Designing a minibinder for a Photobacterium AIG2-like protein

How can a small helical protein cover exposed aromatic rings and leucines while also satisfying the charged side chains and loop backbone around them? That is the problem posed by this site on the gamma-glutamylcyclotransferase AIG2-like domain-containing protein from Photobacterium. All structures and outcomes here are model predictions, and none has been measured.

Target sequence: MLNTLFVYGTLAPEQSNAYVLSDLKGSWRKASAIGFIYPNGKGATLGYPAFVPQSEGERVQGLLFTSDELTTHWQRIDDFEGEGYDRVVITVILDDGSEQSAFVYRLSPSEM

Starting minibinder, 91 residues: MRLLRILERARRIAERQPEEYRRFEHEAKRFFSALKPRIRDPEKILRYGRIAAEGYRAAMRRLGFSEELIEEQLRNFLDMVELVAEIVEEQ

Here is the predicted structure of the unmutated complex.
Amino acid sequence: MLNTLFVYGTLAPEQSNAYVLSDLKGSWRKASAIGFIYPNGKGATLGYPAFVPQSEGERVQGLLFTSDELTTHWQRIDDFEGEGYDRVVITVILDDGSEQSAFVYRLSPSEM
Amino acid sequence: MRLLRILERARRIAERQPEEYRRFEHEAKRFFSALKPRIRDPEKILRYGRIAAEGYRAAMRRLGFSEELIEEQLRNFLDMVELVAEIVEEQ
């Protein structure tokens, strides 16, 4: 059971939707992933940046959230993100240079 | 009462700027639907509402909403956040 989430947008601490994750016990580390950010992603009514994993992309900075509580909350978070985002597994690069798998909410291909 | 005033202000915004209102209303509904069943601490409700409001401000600016409209929508949102926090506190 994967218990990590790469966060690059509004779910991060102090961002507009931080409340979605804030009651889950866990830790945050600096991380990055390779891909592309669509400015003003089409899936959100107010137009939020959205990540698309792409091996030819750029290094996108974010945070890795690690929490065992995620494993019982994925459906709630999926429901919050909605139809404009798909939860997929990617490789992230941590601040010590190591790599690991993490979930990310990417822009749904149907929104491209 | 305060709820009725909030609803009347929302109605006036919807009449003047229906598309901008619909975009913001959708986001505000997501906030209250996600937050209210999980967070029962009035101080956290107020804190998260302020944080969300600042993010909504930035997003509405990116979409080109006028500053007057942005301030009207956020005032209404924060008044509702305060009302929800008061309701939770009374429990």
């Amino acid at each position: 059971m994967l218990n990590t989430l790469f966060v690059y947008g509004t779910l991060a601490p102090e961002q507009s939707n931080a409340y979605v994750l804030s009651d889950l016990k866990g830790s945050w580390r600096k991380a990055s992933a390779i891909g592309f950010i669509y400015p003003n992603g089409k899936g959100a009514t107010l137009g939020y940046p959205a990540f698309v994993p792409q091996s030819e992309g750029e290094r996108v900075q974010g945070l890795l959230f690690t929490s065992d509580e995620l494993t019982t909350h994925w459906q709630r978070i999926d429901d919050f993100e909605g139809e404009g985002y798909d939860r997929v597994v990617i490789t992230v690069i941590l601040d010590d240079g190591s790599e690991q798998s993490a979930f990310v909410y990417r822009l749904s291909p149907s929104e491209m | 009462m305060r709820l009725l005033r909030i609803l009347e202000r929302a109605r006036r915004i919807a009449e003047r700027q229906p598309e901008e209102y619909r975009r913001f209303e959708h986001e505000a509904k997501r906030f209250f639907s996600a937050l209210k069943p999980r967070i029962r601490d009035p101080e956290k409700i107020l804190r998260y509402g302020r944080i969300a409001a600042e993010g909504y401000r930035a997003a509405m600016r990116r979409l080109g909403f006028s500053e007057e409209l942005i301030e009207e929508q956020l005032r209404n949102f924060l008044d509702m956040v305060e009302l929800v926090a008061e309701i939770v506190e009374e429990q």

The binder meets the target mainly through its second and third helices. Target residues are always marked as such, and all others belong to the binder. Each round makes one or more swaps in the baseline, the best design so far.

1. What happens when A52L enlarges a side chain on helix 3? Result: predicted affinity falls, and the starting design remains the baseline. A52 only grazes target S16, and with leucine the model finds no reliable binding arrangement. The larger side chain may be hard to accommodate among its present neighbours, though no contact demonstrates this.

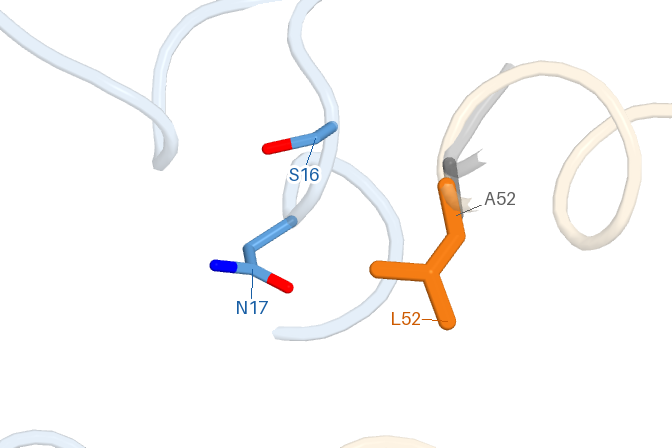
A52L beside target S16 and N17, with the old side chain gray, the new one orange and target residues blue. Each close-up shows one of several predicted models, with close polar atoms joined by dashes; some don't hold up in repeat predictions, and the text doesn't count them.

2. How do S33P and K36F on helix 2 fare with M80E on helix 4? Result: the variant comes out far behind in the prediction and is dropped. None of the original residues holds a steady contact with the target, yet the complex can no longer be modelled with confidence. Proline lacks the backbone NH that a helix relies on, so a disturbed fold is one plausible cause.

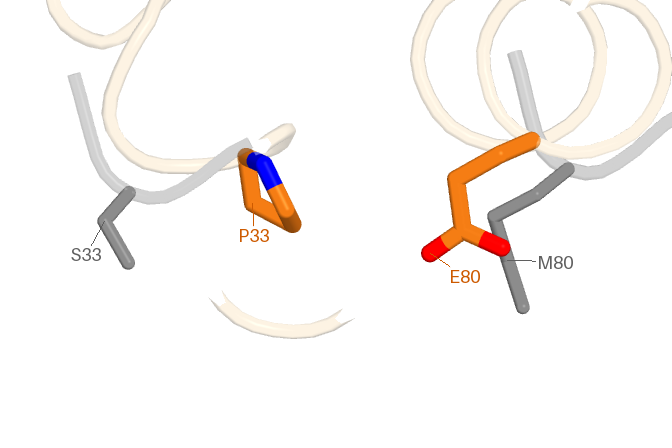
M80E and S33P overlaid on the baseline pose, with no target residue near enough to draw.

3. What comes of R23S and R30W on helix 2, plus G55Y on helix 3? Result: predicted affinity falls sharply. In the baseline, R23 and R30 lie against target T45 and F80 respectively and hydrogen-bond to their backbones, while G55 skims target S16. The variant has no dependable placement. Lost arginine bonds or added aromatic bulk could each be responsible.

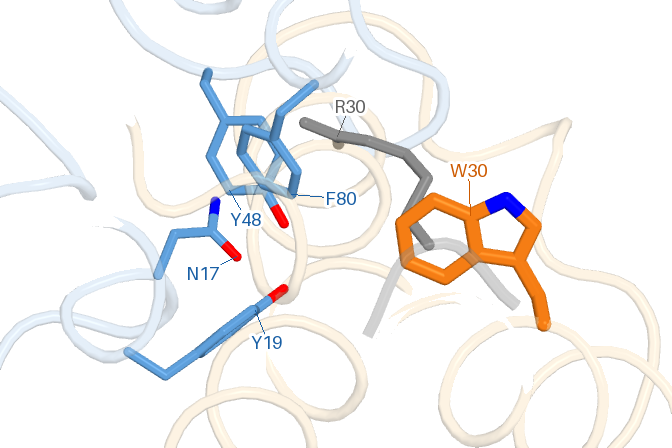
R30W overlaid on the baseline pose, near target Y19, Y48 and F80.

4. What about L4R on helix 1, with I51L and Y56M on helix 3? Result: predicted affinity rises, and all three swaps enter the baseline. Position 4 has no steady target contact either way, and L51 rests on target E14 as isoleucine did. M56 keeps the tyrosine's contact with target L46 but gives up target S16, while binder Y48 gains packing against target A18. Helix 3 may settle more comfortably, but no single swap can claim the gain.

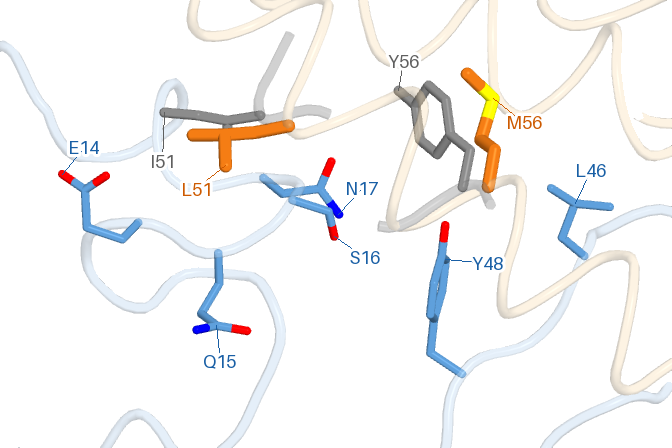
Y56M and I51L with target E14, S16 and L46.

5. How does A34H, on helix 2, change things? Result: it comes out ahead in the prediction and is carried forward. Alanine touches target Y19 and F80, whereas histidine packs only against target F80. Its flat, polar ring may suit that aromatic neighbour, although the contacts alone do not explain the improvement.

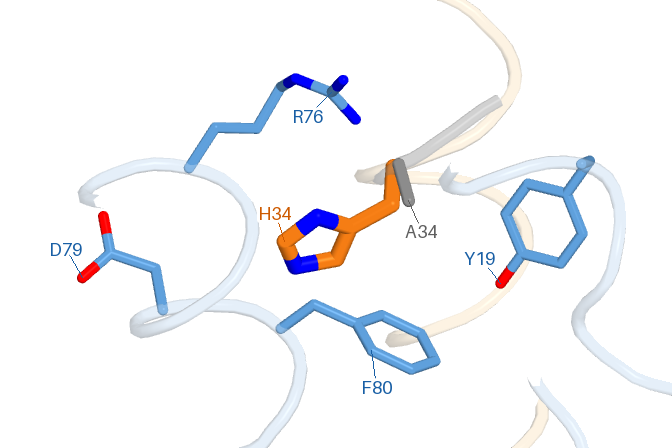
A34H among target Y19, R76, D79 and F80.

6. Where does R23W lead when joined by the loop swaps R38M and F65Y? Result: there is a large fall in predicted affinity. Tryptophan trades R23's backbone bonds with target G43 and T45 for one with target L46, and leans on target Y48. Uncharged M38 loses the salt bridge to target D23, and positions 27, 56 and 65 stop packing against target L46. New contacts from A59 and R62 apparently cannot compensate.

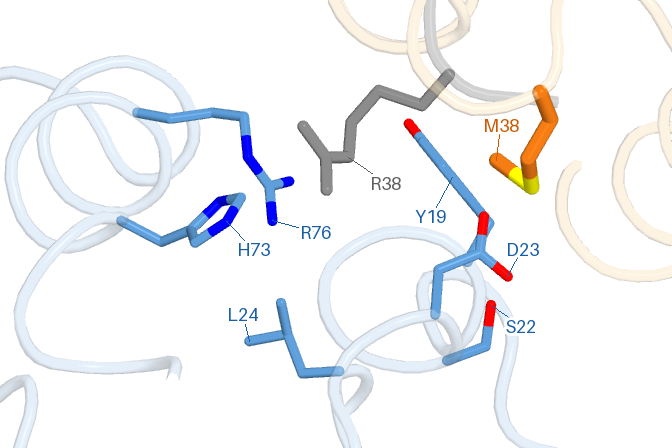
R38M near target Y19, D23 and R76.

7. What if H34M replaces the ring with a flexible, nonpolar chain? Result: the prediction puts it far behind, so histidine stays. Methionine reaches target Y19 and R76 as well as F80, but L35 loses its packing on target Y19, and A59 on target Y48. Touching more at one position may come at the cost of fit elsewhere.

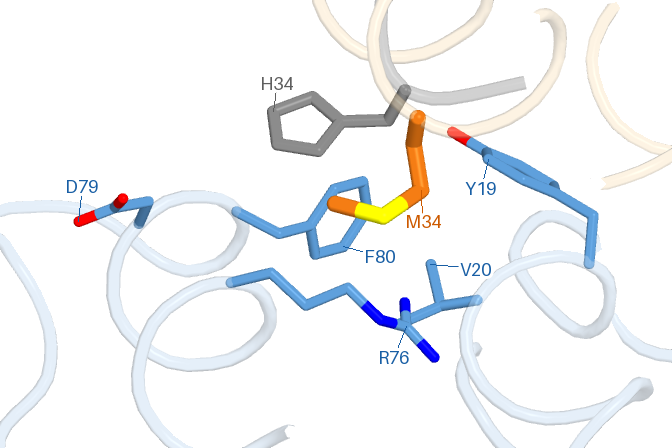
H34M with target Y19, R76 and F80.

8. How does the combination of K36L, A52L and F65Y perform? Result: predicted affinity rises, making this the new baseline. Position 36 still has no steady target contact, L52 now packs against target S16, and Y65 only brushes target L46, where phenylalanine packed. H26 also gains target A44, and E27 bonds to the backbone of target L46. Since A52L alone loses in round 1, its effect seems to depend on the other swaps now present.

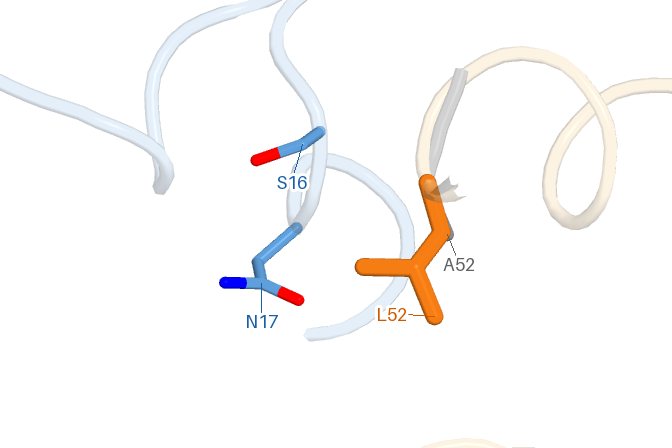
A52L next to target S16 and N17.

9. What follows from R30V, H34L and L35R, all on helix 2? Result: predicted affinity falls steeply. V30 and L34 still touch target F80, but valine cannot supply arginine's hydrogen bond to its backbone. R35 contacts target Y19 and V20 while bringing positive charge close to target R76. The missing bond, the repulsion and the loss of histidine may all contribute.

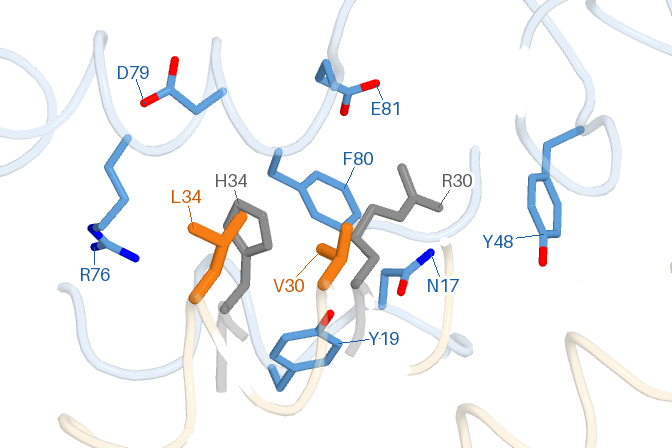
R30V and H34L around target Y19, R76 and F80.

10. What do E27Y, L51K and M56T do together? Result: the design lands far behind in the prediction. Y27 packs against target N17, Y48 and F80 but lacks glutamate's hydrogen bonds to target L46 and Y48, and the shorter T56 leaves target L46. The binder shifts, losing R23's bond and H26's packing with target T45. K51 gains a salt bridge to target E14, apparently too little to offset these losses.

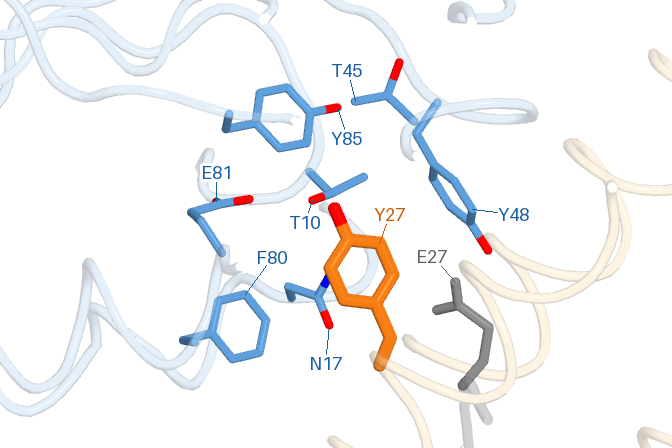
E27Y with target N17, Y48 and F80.

11. How does R38K fare alongside M60Y and R62L on helix 3? Result: predicted affinity falls a long way. The baseline pairs R38 with target D23, sets M60 against target L46 and bonds R62 to the backbone of target G47. The variant cannot be placed reliably, so the cause is unresolved. Lysine keeps the charge with less reach, tyrosine adds bulk, and leucine's side chain cannot hydrogen-bond.

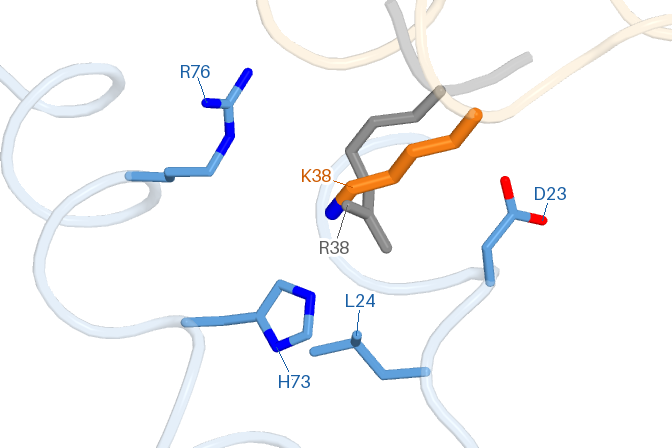
R38K near target D23, H73 and R76.

12. What is the effect of R38A, L51R and G55Y? Result: this set comes out far behind in the prediction. R51 adds a salt bridge to target E14, and Y55 packs against target T10, S16 and Y48 while bonding to the backbone of target G47. However, R62 loses its own bond there, A38 cannot pair with target D23, and R23 and A59 lose packing. The new contacts seem to be worth less than those surrendered.

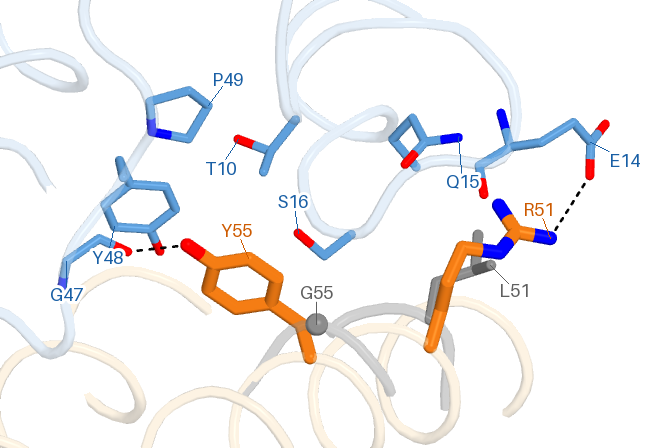
G55Y and L51R with target T10, E14, S16, G47 and Y48.

13. What does F31R do on its own, in helix 2? Result: predicted affinity falls heavily. F31 lies against target Y19, and with arginine no convincing complex emerges. A likely reason is that this position needs a nonpolar surface and tolerates a charge poorly.

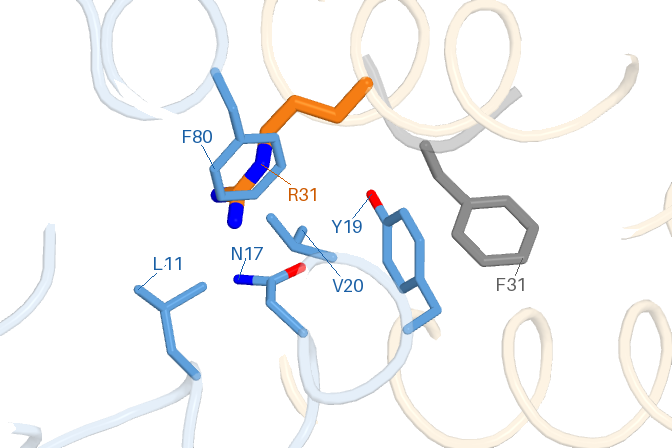
F31R overlaid on the baseline pose, near target L11, Y19, V20 and F80.

14. And F31N, combined with L52E and R62M? Result: the prediction leaves it far behind the baseline. The swaps replace the ring on target Y19, the leucine on target S16 and the hydrogen-bond donor to target G47, and the binder's placement becomes uncertain. This fits a need for nonpolar packing at position 31, without isolating it.

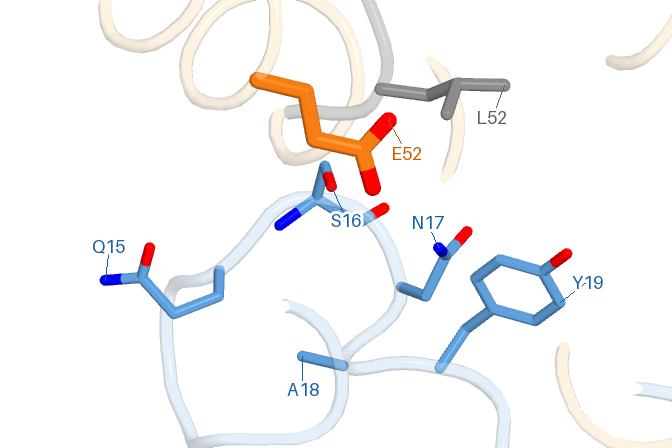
L52E overlaid on the baseline pose, beside target S16, N17 and Y19.

15. What happens when L63F puts a ring on helix 3? Result: predicted affinity falls by a wide margin. Phenylalanine keeps leucine's contact with target L46 and adds target G47, but R23 loses both its bond and its packing with target T45. The larger group may alter how this target loop sits against the binder.

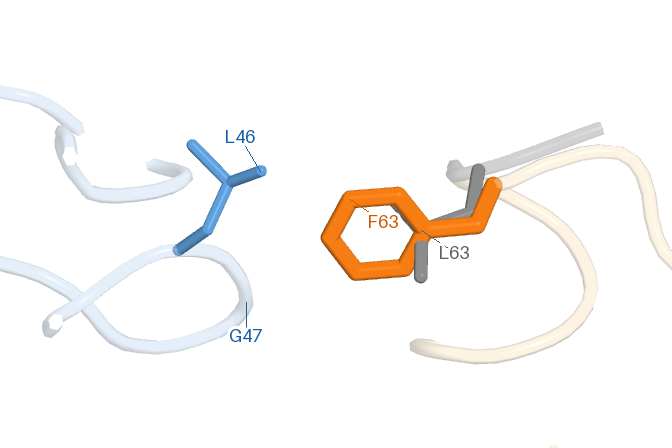
L63F beside target L46 and G47.

16. How does R38Y fare alone? Result: it finishes far behind in the prediction. Tyrosine packs against target D23 and R76 and removes the like-charge encounter with the latter, but forfeits the salt bridge to the former. R23 also moves from target T45 to the backbone of target L46. The salt bridge appears to outweigh the nearby repulsion.

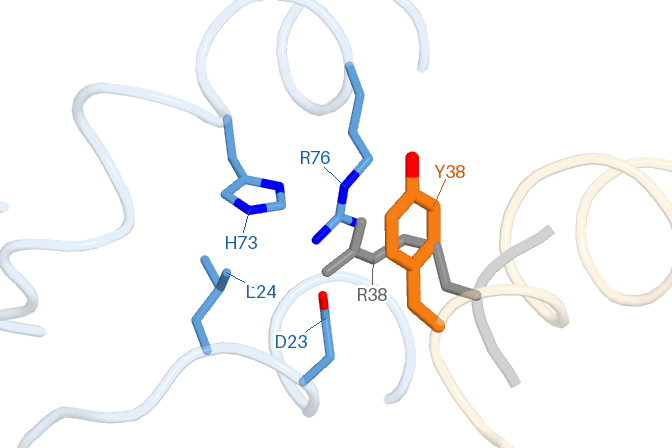
R38Y with target D23, L24, H73 and R76.

The best design is the baseline from round 8, which comes out far ahead of the start in the prediction and has a confidently modelled interface. It carries L4R, A34H, K36L, I51L, A52L, Y56M and F65Y.

Final sequence: MRLRRILERARRIAERQPEEYRRFEHEAKRFFSHLLPRIRDPEKILRYGRLLAEGMRAAMRRLGYSEELIEEQLRNFLDMVELVAEIVEEQ

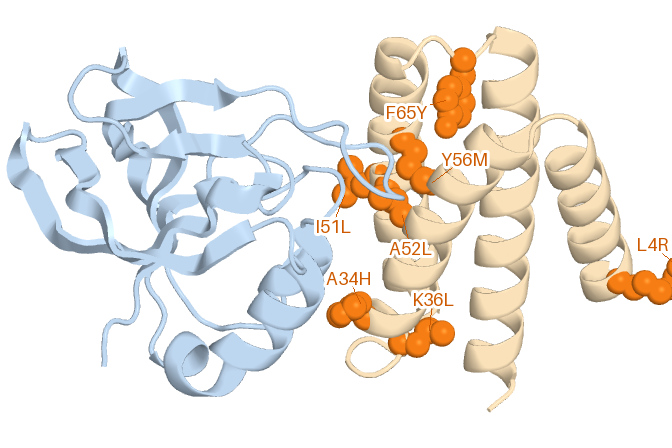
The final complex, with the target pale blue, the binder pale orange and side chains that differ from the start as orange spheres.

So what does this target want? Along the target loop around L46, the predictions favor hydrogen-bonding side chains beside moderately sized nonpolar ones. R23 bonds to the backbone of target G41 and T45, E27 to target L46 and Y48, and R62 to target G47, while H26 covers target A44 and T45. M56, A59, M60 and L63 surround target L46.

On the target's aromatic patch, the predictions favor F31, L35 and binder Y48 against target Y19, with R30 and H34 against target F80. Histidine at 34 beats both alanine and methionine in direct comparisons. Leucines at 51 and 52 rest on target E14 and S16, though both arrive with other swaps. R47 pairs with target E14, an interaction no swap tests, and R38 pairs with target D23. Every variant lacking R38 falls far behind.

Single swaps argue against arginine at 31, methionine at 34, tyrosine at 38 and phenylalanine at 63. Combined swaps suggest, less firmly, avoiding proline in helix 2 and extra positive charge near target R76. Above all, the predictions favor packing that leaves the existing backbone hydrogen bonds and salt bridges in place.